# Reading an antibody interface on a DUF3052 protein

The target is a DUF3052 domain-containing protein from Alphaproteobacteria. Its binding site is a largely helical surface, bordered by strands and loops, that mixes hydrophobic and charged side chains.

Target sequence: MRTSSPAGYSGRPLVAKLGFKPGWSVRAINPPPHYADLMAEAVDIRFDPDARDADAAHLFLHGPEPLAEVAATEIAHLRPGGMLWLSWAKKSSPRHAGITEDLLRAEVLPLGWVDVKVCAVDADWSGLKFLRRRG

Starting antibody Fv: VH: EVQLVESGGGLVQPGRSLRLSCAASGFTLIILKSNWVRQAPGKGLEWVSGISGNTGSTSYADSVQGRFTISRDNGKNSLYLQMNSLRAEDTALYFCAKYVAEPGGVTLNYVWGQGTMVTVSS VL: QSELTQPRSVSGSPGQSVTISCTGSSSNIGFYLMVHWYQQHPGKAPKLLISGVSIRASGVPDRFSGSKSGNTASLTISGLQAEDEADYYCQSSDYSSSRSVFGTGTDVTVL

A model of the two together, with the target as the first chain:
């Protein structure tokens, strides 16, 4: 069944589910072409893949990336206290490339960051939020 | 801080084998990838082989595929390169190089050893 | 086989700026943000200058900067100093293979 509304927006806008706030700079890295539509309800957020000391990064993984290296690179562009969202194509998506939630944990947890939230980004993409582990 | 020391180089005849070692000390960093990189006399840097720090997945340059094997021993903080069927064109200074991160950190570095010389000559 | 293309040499006078290009393909530089730059003085091991396209390594002065556009990465050295005379290499990873690839190297001369 197709709907006129994205499934990930029922109840709350995606930007709110991701925890992006007004005044933020967000690095959207390799996003799907329709990412601007997914973020249509963003207010006062700068999506800039070249931002330094960004409040958040949203990295879309298309596979096969060197996951630990790309995650570490995005972490290095975040301000202290920033967040990292990693997105991958669901198994049900024709874009699926063998990336799973467990693989993301295995690659990122050793960097001293922990997963805190999962959500659907849209019908094809899932997201997993990481934060720096408090000491 | 991490220090890398390569060993095992030397003079060998074509067709023979050598095993290079890279010992890491002062290690408190997260290793993202470990690599062997070589530099022939008067030439540029050539990536030879790498092993993922977490998964252990390996990769090789076309010029060495099937002849060289990268491996590691995490218990000894050691990286190895088994080089079989050596050729004159394998003559080079071989560096161990590791891409590393501080825990939790935004601090990235690439640590290099001093290199060990391999000469393949009749 | 897989090499990133750099100019063989560049030169500049003290205080000037030089820019070193590093051209690859859509499967490496064009796709990933993982472009690294190294400085190598004669007889020494390479030293990391820039990781992740634009992040300076610890202790690297502000006059070194990195950027990327399309399939080409650039290292700019502003305020050129005598100690900057060295060979410079870029490095990236191939999207599809986890292989790494170095640039051909650039000899920087300070006039």
């Amino acid at each position: 069944m197709r709907t006129s509304s994205p499934a990930g927006y029922s109840g709350r806008p995606l930007v709110a589910k991701l925890g992006f706030k007004p005044g933020w700079s967000v690095r959207a890295i390799n996003p799907p072409p329709h990412y601007a539509d997914l973020m249509a309800e963003a207010v006062d957020i700068r999506f800039d893949p070249d931002a330094r000391d960004a409040d958040a990064a949203h990295l879309f993984l298309h596979g096969p990336e060197p996951l630990a290296e790309v995650a570490a690179t995005e972490i290095a562009h975040l301000r202290p206290g920033g967040m990292l969202w990693l997105s991958w194509a669901k198994k049900s998506s024709p874009r699926h490339a063998g990336i799973t939630e467990d693989l993301l944990r295995a690659e990122v947890l050793p960097l001293g960051w922990v997963d805190v939230k999962v959500c659907a980004v849209d019908a094809d993409w899932s997201g997993l939020k990481f934060l720096r582990r408090r000491g | 801080e991490v220090q890398l020391v390569e060993s095992g180089g030397g003079l060998v005849q074509p067709g023979r084998s050598l095993r290079l070692s890279c010992a890491a000390s002062g290690f408190t960093l997260i290793i993202l990838k470990s690599n062997w990189v070589r530099q022939a006399p008067g030439k540029g840097l050539e990536w030879v082989s790498g092993i993922s720090g977490n998964t252990g997945s390996t990769s090789y340059a076309d010029s060495v595929q099937g002849r060289f094997t990268i491996s590691r021993d995490n218990g000894k903080n050691s990286l190895y390169l088994q080089m079989n069927s050596l050729r004159a064109e394998d003559t080079a200074l071989y560096f161990c190089a590791k891409y590393v991160a501080e825990p939790g950190g935004v601090t990235l570095n690439y640590v290099w050893g001093q290199g060990t010389m391999v000469t393949v000559s009749s | 086989q897989s090499e990133l293309t750099q100019p063989r040499s560049v030169s500049g006078s003290p205080g000037q700026s030089v820019t070193i290009s590093c051209t690859g393909s859509s499967s490496n530089i064009g796709f990933y943000l993982m472009v690294h730059w190294y400085q190598q003085h004669p007889g020494k091991a390479p030293k990391l200058l820039i990781s992740g396209v634009s992040i300076r390594a610890s202790g690297v002065p502000d006059r070194f900067s990195g950027s990327k556009s399309g399939n080409t990465a650039s290292l700019t050295i502003s305020g050129l100093q005598a100690e900057d005379e060295a060979d410079y290499y870029c490095q990236s990873s191939d999207y599809s293979s986890s292989r790494s690839v170095f640039g051909t190297g650039t000899d920087v001369t300070v006039l």

Residues are numbered sequentially along each chain, without an antibody numbering scheme. Binder residues are marked heavy or light, and all others belong to the target. Every structure described here, and every gain, loss or neutral effect, is a computational estimate rather than a measurement. Each step is compared with the parent sequence, the best design so far.

## Around the central helix

What does heavy T55->K / light Y32->M do to the starting design?

Prediction: The pair is expected to be harmless, and the parent sequence stays. In CDR-L1, light Y32 lies against target E65 and P66, whereas methionine reaches the hydrophobic I29, L59 and V70. Heavy K55, in CDR-H2, gains a backbone hydrogen bond to E107. The new contacts may simply offset those lost.

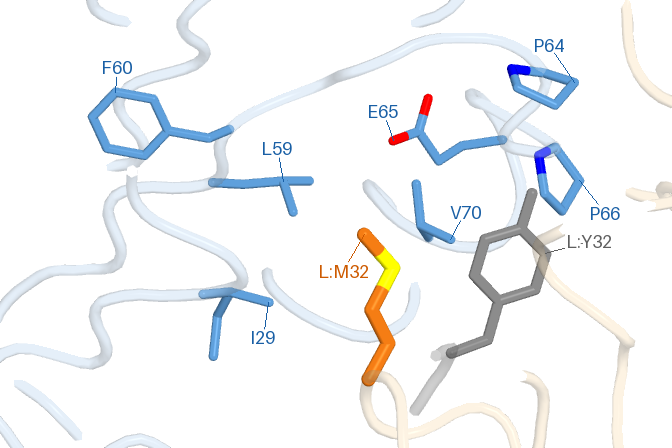
Light Y32->M, with the old side chain gray, the new one orange, and target residues including I29, L59, E65, P66 and V70 blue. Only one of the repeated predictions is pictured each time, with dashes for its possible hydrogen bonds; some don't hold up in repeat predictions, and the text doesn't count them.

How does light M34->L, also in CDR-L1, fare?

Prediction: The modelled interaction gets stronger, and the edit is carried forward. Both side chains touch target P66, E69 and V70, while nearby light Y32 trades P66 for I29 and L59. The less flexible leucine may cover the same patch at a lower entropic cost.

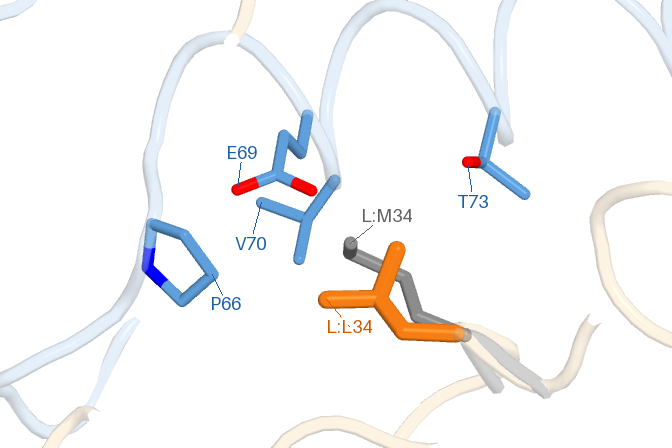
Light M34->L beside target P66, E69, V70 and T73.

What follows from heavy L32->I in CDR-H1?

Prediction: This variant underperforms in silico. Isoleucine keeps leucine's contacts with target A68 and A72 and adds E69, which also gains a salt bridge to heavy K33. The contacts do not readily explain the decline, though branching nearer the backbone may suit this loop poorly.

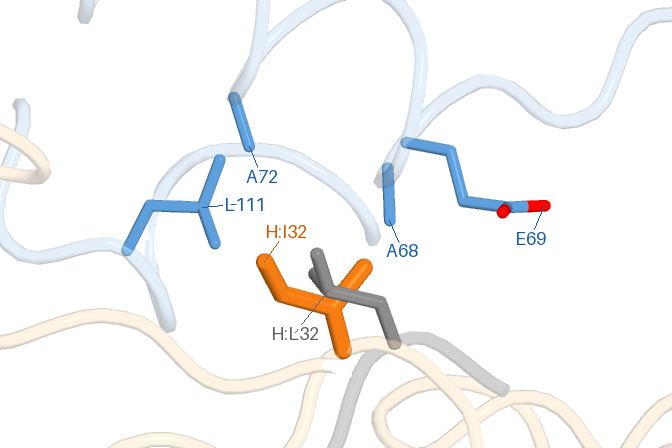
Heavy L32->I beside target A68, E69, A72 and L111.

And heavy L32->E at the same position?

Prediction: The edit is predicted to impair binding severely. No reliable pose emerges, so any explanation is tentative. A carboxylate would plausibly be a poor match for the two alanines that leucine covers, especially beside acidic E69.

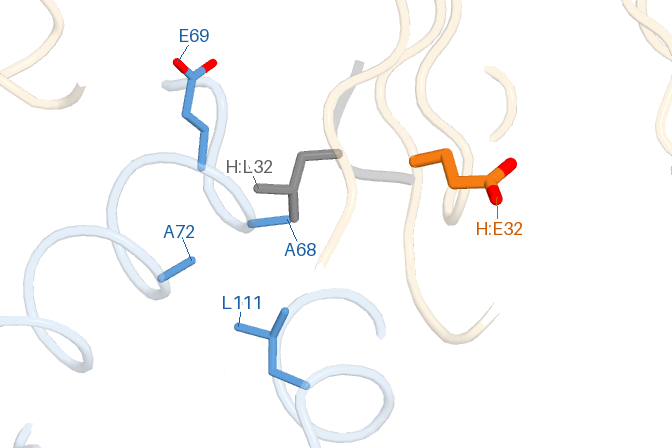
Heavy L32->E with target A68, E69, A72 and L111.

## CDR-H3 and the light-chain loops

What is the effect of heavy L108->I / light Y32->G?

Prediction: The modelled interaction gets weaker. Glycine gives up tyrosine's packing against target I29, N30, L59, E65 and V70, along with a hydrogen bond to E65. Heavy I108, in CDR-H3, retains A72 and A76 and adds T73. The missing ring is the likelier cause, but this step cannot separate the edits.

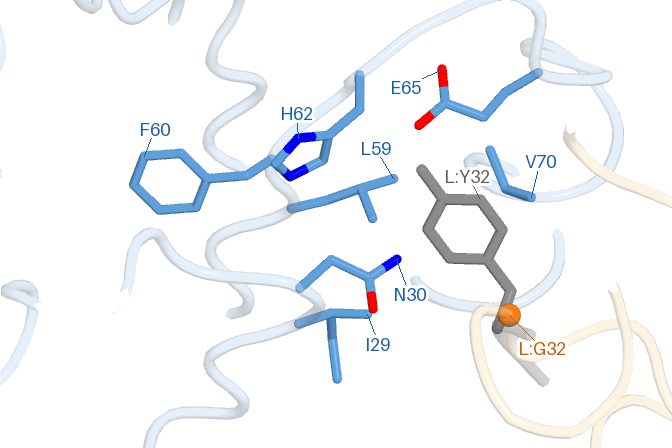
Light Y32->G among target I29, N30, L59, E65 and V70.

What happens with heavy P103->A / light L33->P?

Prediction: Together they are predicted to improve binding, and both join the parent sequence. Before and after, heavy position 103 only grazes target L111, and light position 33 only skims the surface around T73 and E74. Their neighbours adjust: light F31 reaches H62, and light Y32 bonds to the H62 backbone and exchanges I29 for P66. Since proline restricts the backbone, altered loop shape may be responsible, though neither edit can be credited alone.

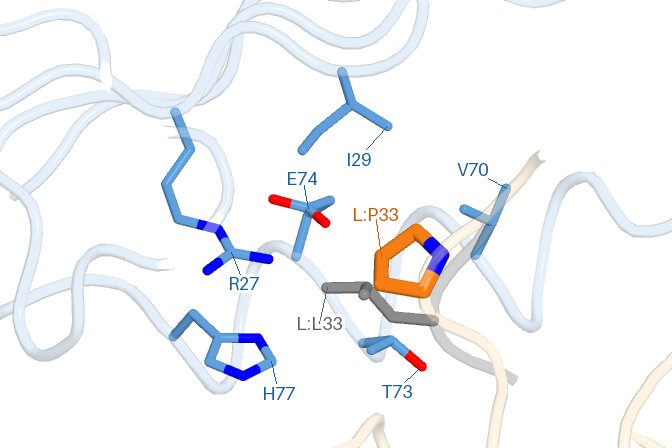
Light L33->P near target R27, I29, V70, T73, E74 and H77.

How does light S54->D in CDR-L2 compare?

Prediction: It is predicted to boost binding and is kept. Serine hardly engages target R52 or H77, but aspartate rests against R52, forms a salt bridge with it and hydrogen-bonds to H77. A short acidic side chain appears to complement this basic patch.

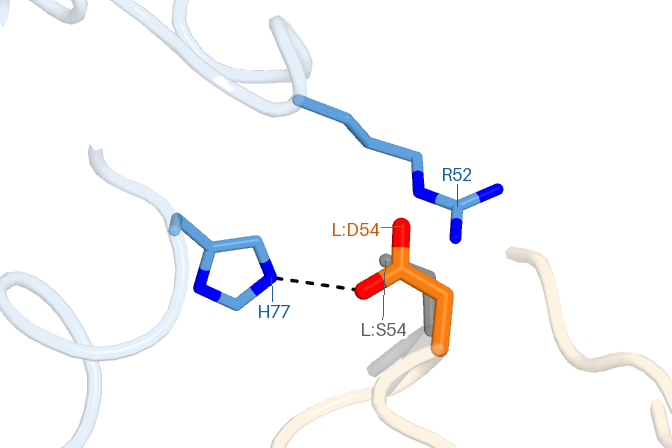
Light S54->D beside target R52 and H77.

What does heavy L108->S change?

Prediction: Modelled binding is about the same, and the parent sequence keeps leucine. Serine holds no lasting contact where leucine covered target A72 and A76. Visible packing, it seems, need not contribute much.

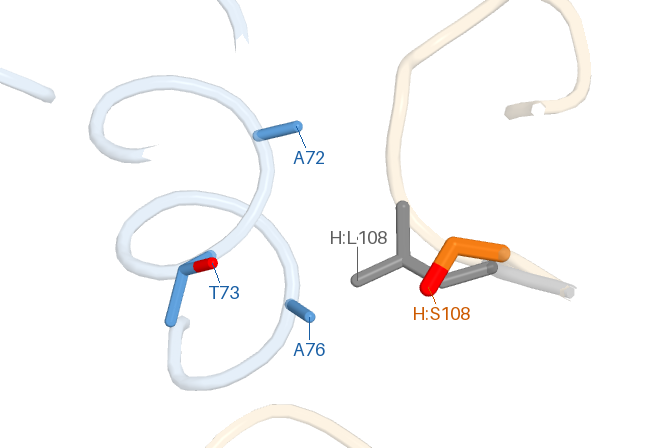
Heavy L108->S near target A72, T73 and A76.

Where does light F31->L leave the design?

Prediction: The modelled interaction gets much weaker. The backbone hydrogen bond to target N30 survives, but leucine settles against N30 in place of the ring's contacts with H62, P64 and E65. Light Y32 also loses I29 and E74. The broad phenyl ring probably both covers this target loop and positions its neighbour.

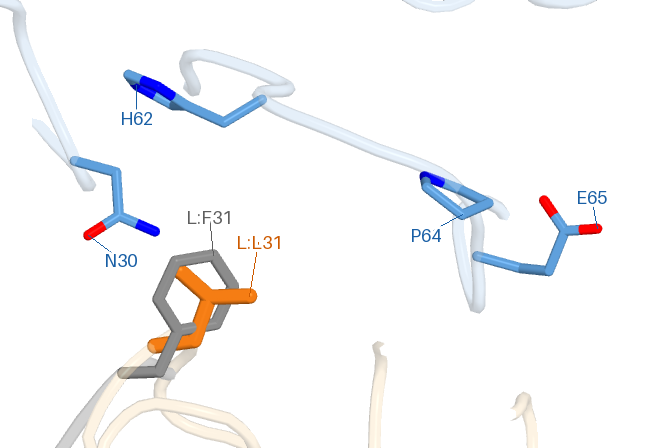
Light F31->L beside target N30, H62, P64 and E65.

## The surface around target L111

What comes of heavy L32->Y / light G52->H?

Prediction: The pair is predicted to be very harmful. Heavy Y32 keeps target A68 but leaves A72 for E107 and L111. Light H52 presses against E69, A72 and T73 and makes hydrogen bonds, where glycine made little contact. The pose shifts, and heavy G104 loses its backbone bond to L111. Added bulk at either position may displace the antibody, outweighing the new contacts.

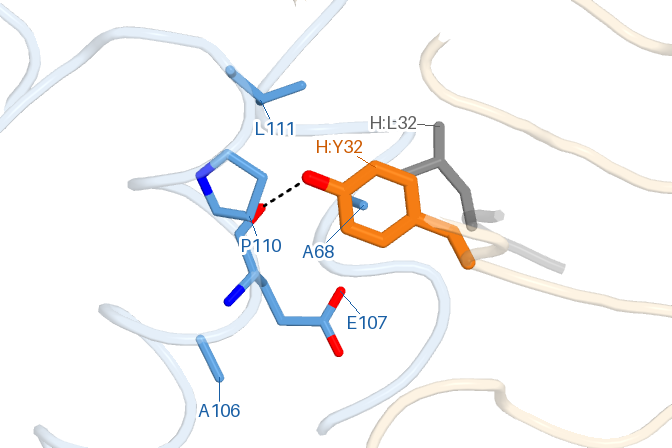
Heavy L32->Y near target A68, E107, P110 and L111, with the old binder overlaid on the new pose.

How does CDR-H3 respond to heavy G105->L?

Prediction: The edit is neutral in silico and is not retained. Glycine only brushes the target, while leucine lies against R132. However, heavy G104 loses its backbone hydrogen bond to that arginine, and contacts come and go elsewhere, so the effects may cancel.

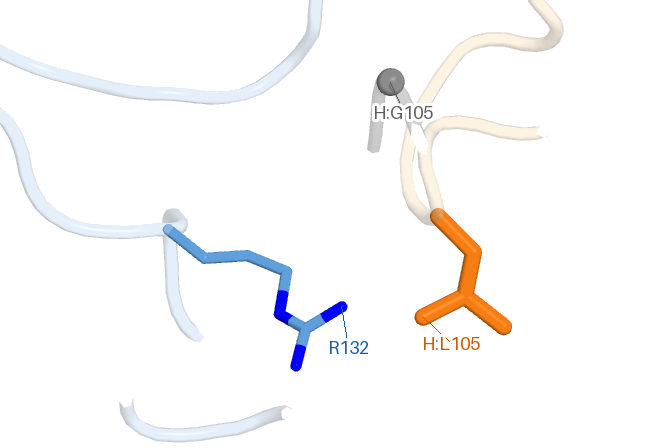
Heavy L105 replacing G105 beside target R132, with the old binder overlaid on the new pose.

## CDR-L1 and the surrounding loops

What results from heavy L32->Y / light Y32->H?

Prediction: The combination is predicted to diminish binding sharply. Heavy Y32 trades target A68 and A72 for L111, and heavy G104 loses its bonds to L111 and W113. In the parent sequence, light Y32 contacts I29, L59, V70, T73 and E74, hydrogen-bonding to E74 and the V70 backbone; histidine retains only the V70 packing. Either edit could be responsible, although both variants carrying heavy Y32 disturb heavy G104.

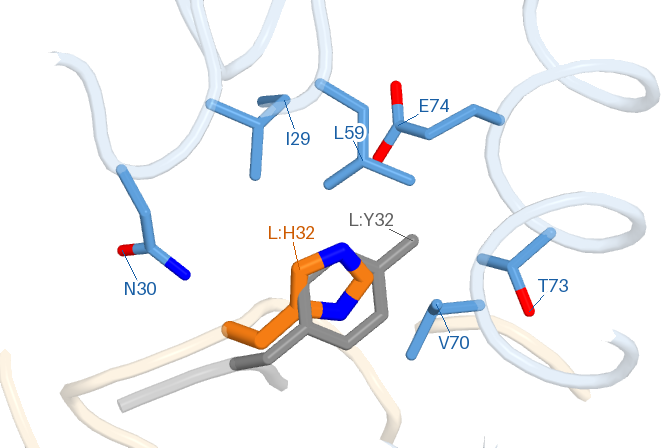
Light Y32->H among target I29, L59, V70, T73 and E74.

What about light Y32->F on its own?

Prediction: It underperforms the parent sequence in silico. The ring still meets target I29, L59 and V70 and adds P66, but it loses T73 and the hydrogen bonds to E74 and V70. Only a hydroxyl is removed, which suggests that this group helps seat the ring in this parent sequence.

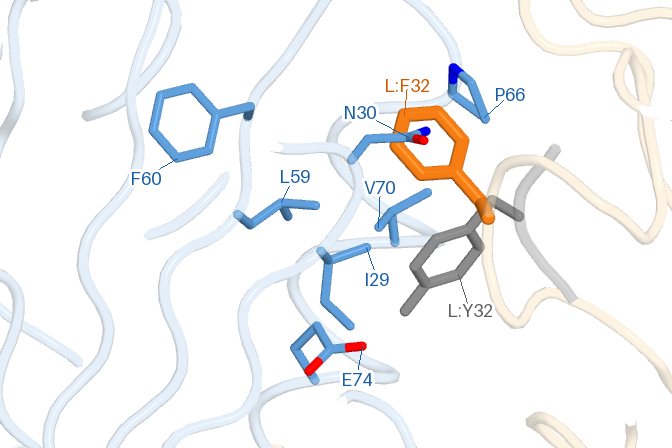
Light Y32->F among target I29, L59, P66, V70 and E74.

What does heavy T55->K do alone?

Prediction: Computed binding is essentially unchanged, so threonine stays. Both residues make only glancing contact with target E107, and heavy N54 loses its hydrogen bond to it. Placing opposite charges near each other does not guarantee a salt bridge.

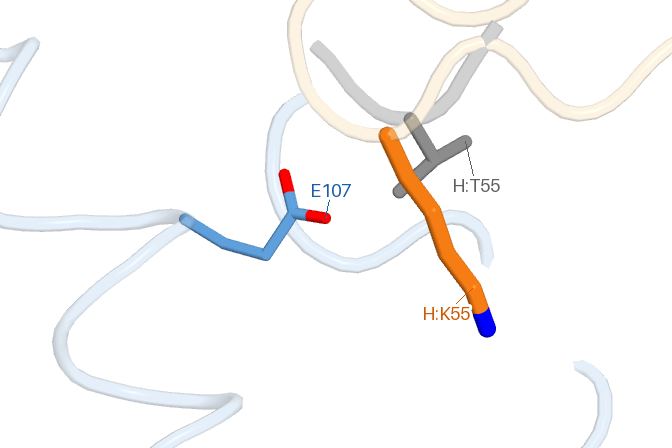
Heavy T55->K near target E107.

How does light Y32->S / light I55->M perform?

Prediction: These edits are predicted to impair binding. Serine makes no stable contact where tyrosine spanned target I29, L59 and the central helix. Methionine preserves isoleucine's contacts with A76 and H77. This points toward the lost ring, without isolating it.

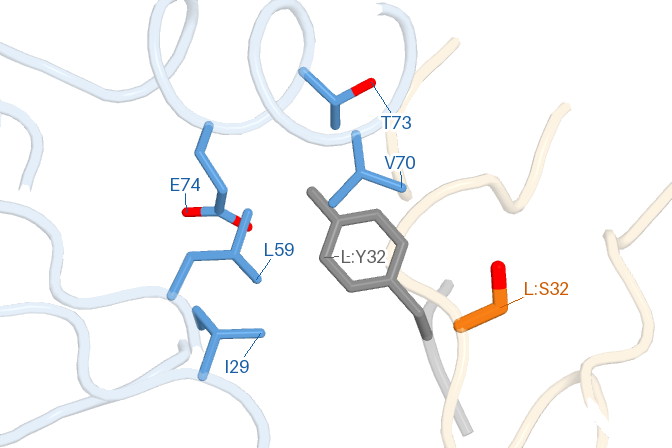
Light Y32->S among target I29, L59, V70, T73 and E74.

## The whole interface

The best design carries heavy P103->A / light L33->P / light M34->L / light S54->D. It far outperforms the start in silico, and its interface is predicted with confidence.

Its sequence: VH: EVQLVESGGGLVQPGRSLRLSCAASGFTLIILKSNWVRQAPGKGLEWVSGISGNTGSTSYADSVQGRFTISRDNGKNSLYLQMNSLRAEDTALYFCAKYVAEAGGVTLNYVWGQGTMVTVSS VL: QSELTQPRSVSGSPGQSVTISCTGSSSNIGFYPLVHWYQQHPGKAPKLLISGVDIRASGVPDRFSGSKSGNTASLTISGLQAEDEADYYCQSSDYSSSRSVFGTGTDVTVL

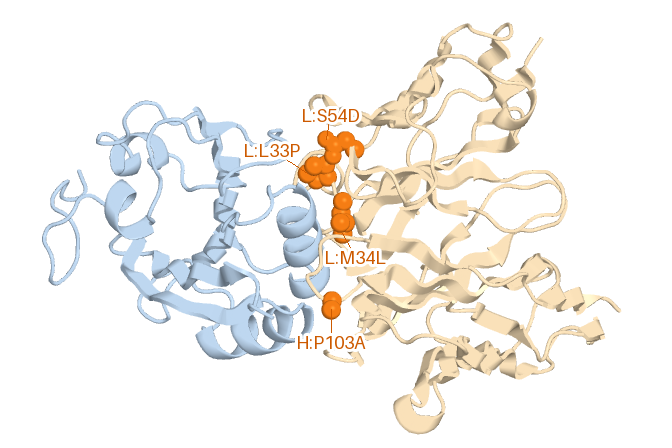
The whole final complex, with the target pale blue, the binder pale orange and side chains that differ from the start as orange spheres.

On the light chain, the predictions favor aromatic light F31 against target H62, P64 and E65. Beside it, they favor light Y32, which combines hydrophobic packing with hydrogen bonds to V70 and E74. Methionine is tolerated there in a paired edit of the starting design, while variants with phenylalanine, histidine, serine or glycine fall behind their parent sequences. Also favored are light L34 on the central helix, acidic light D54 facing R52 and H77, and light P33 together with heavy A103.

On the heavy chain, the predictions favor heavy L32 over target A68 and A72, and a heavy G104 backbone placed to bond with L111, W113 and R132. Heavy positions 55, 105 and 108 each accept a substitution with little computed effect. The edits to avoid are isoleucine or glutamate at heavy position 32, leucine at light position 31, and probably any added bulk that pulls heavy G104 away from the target backbone.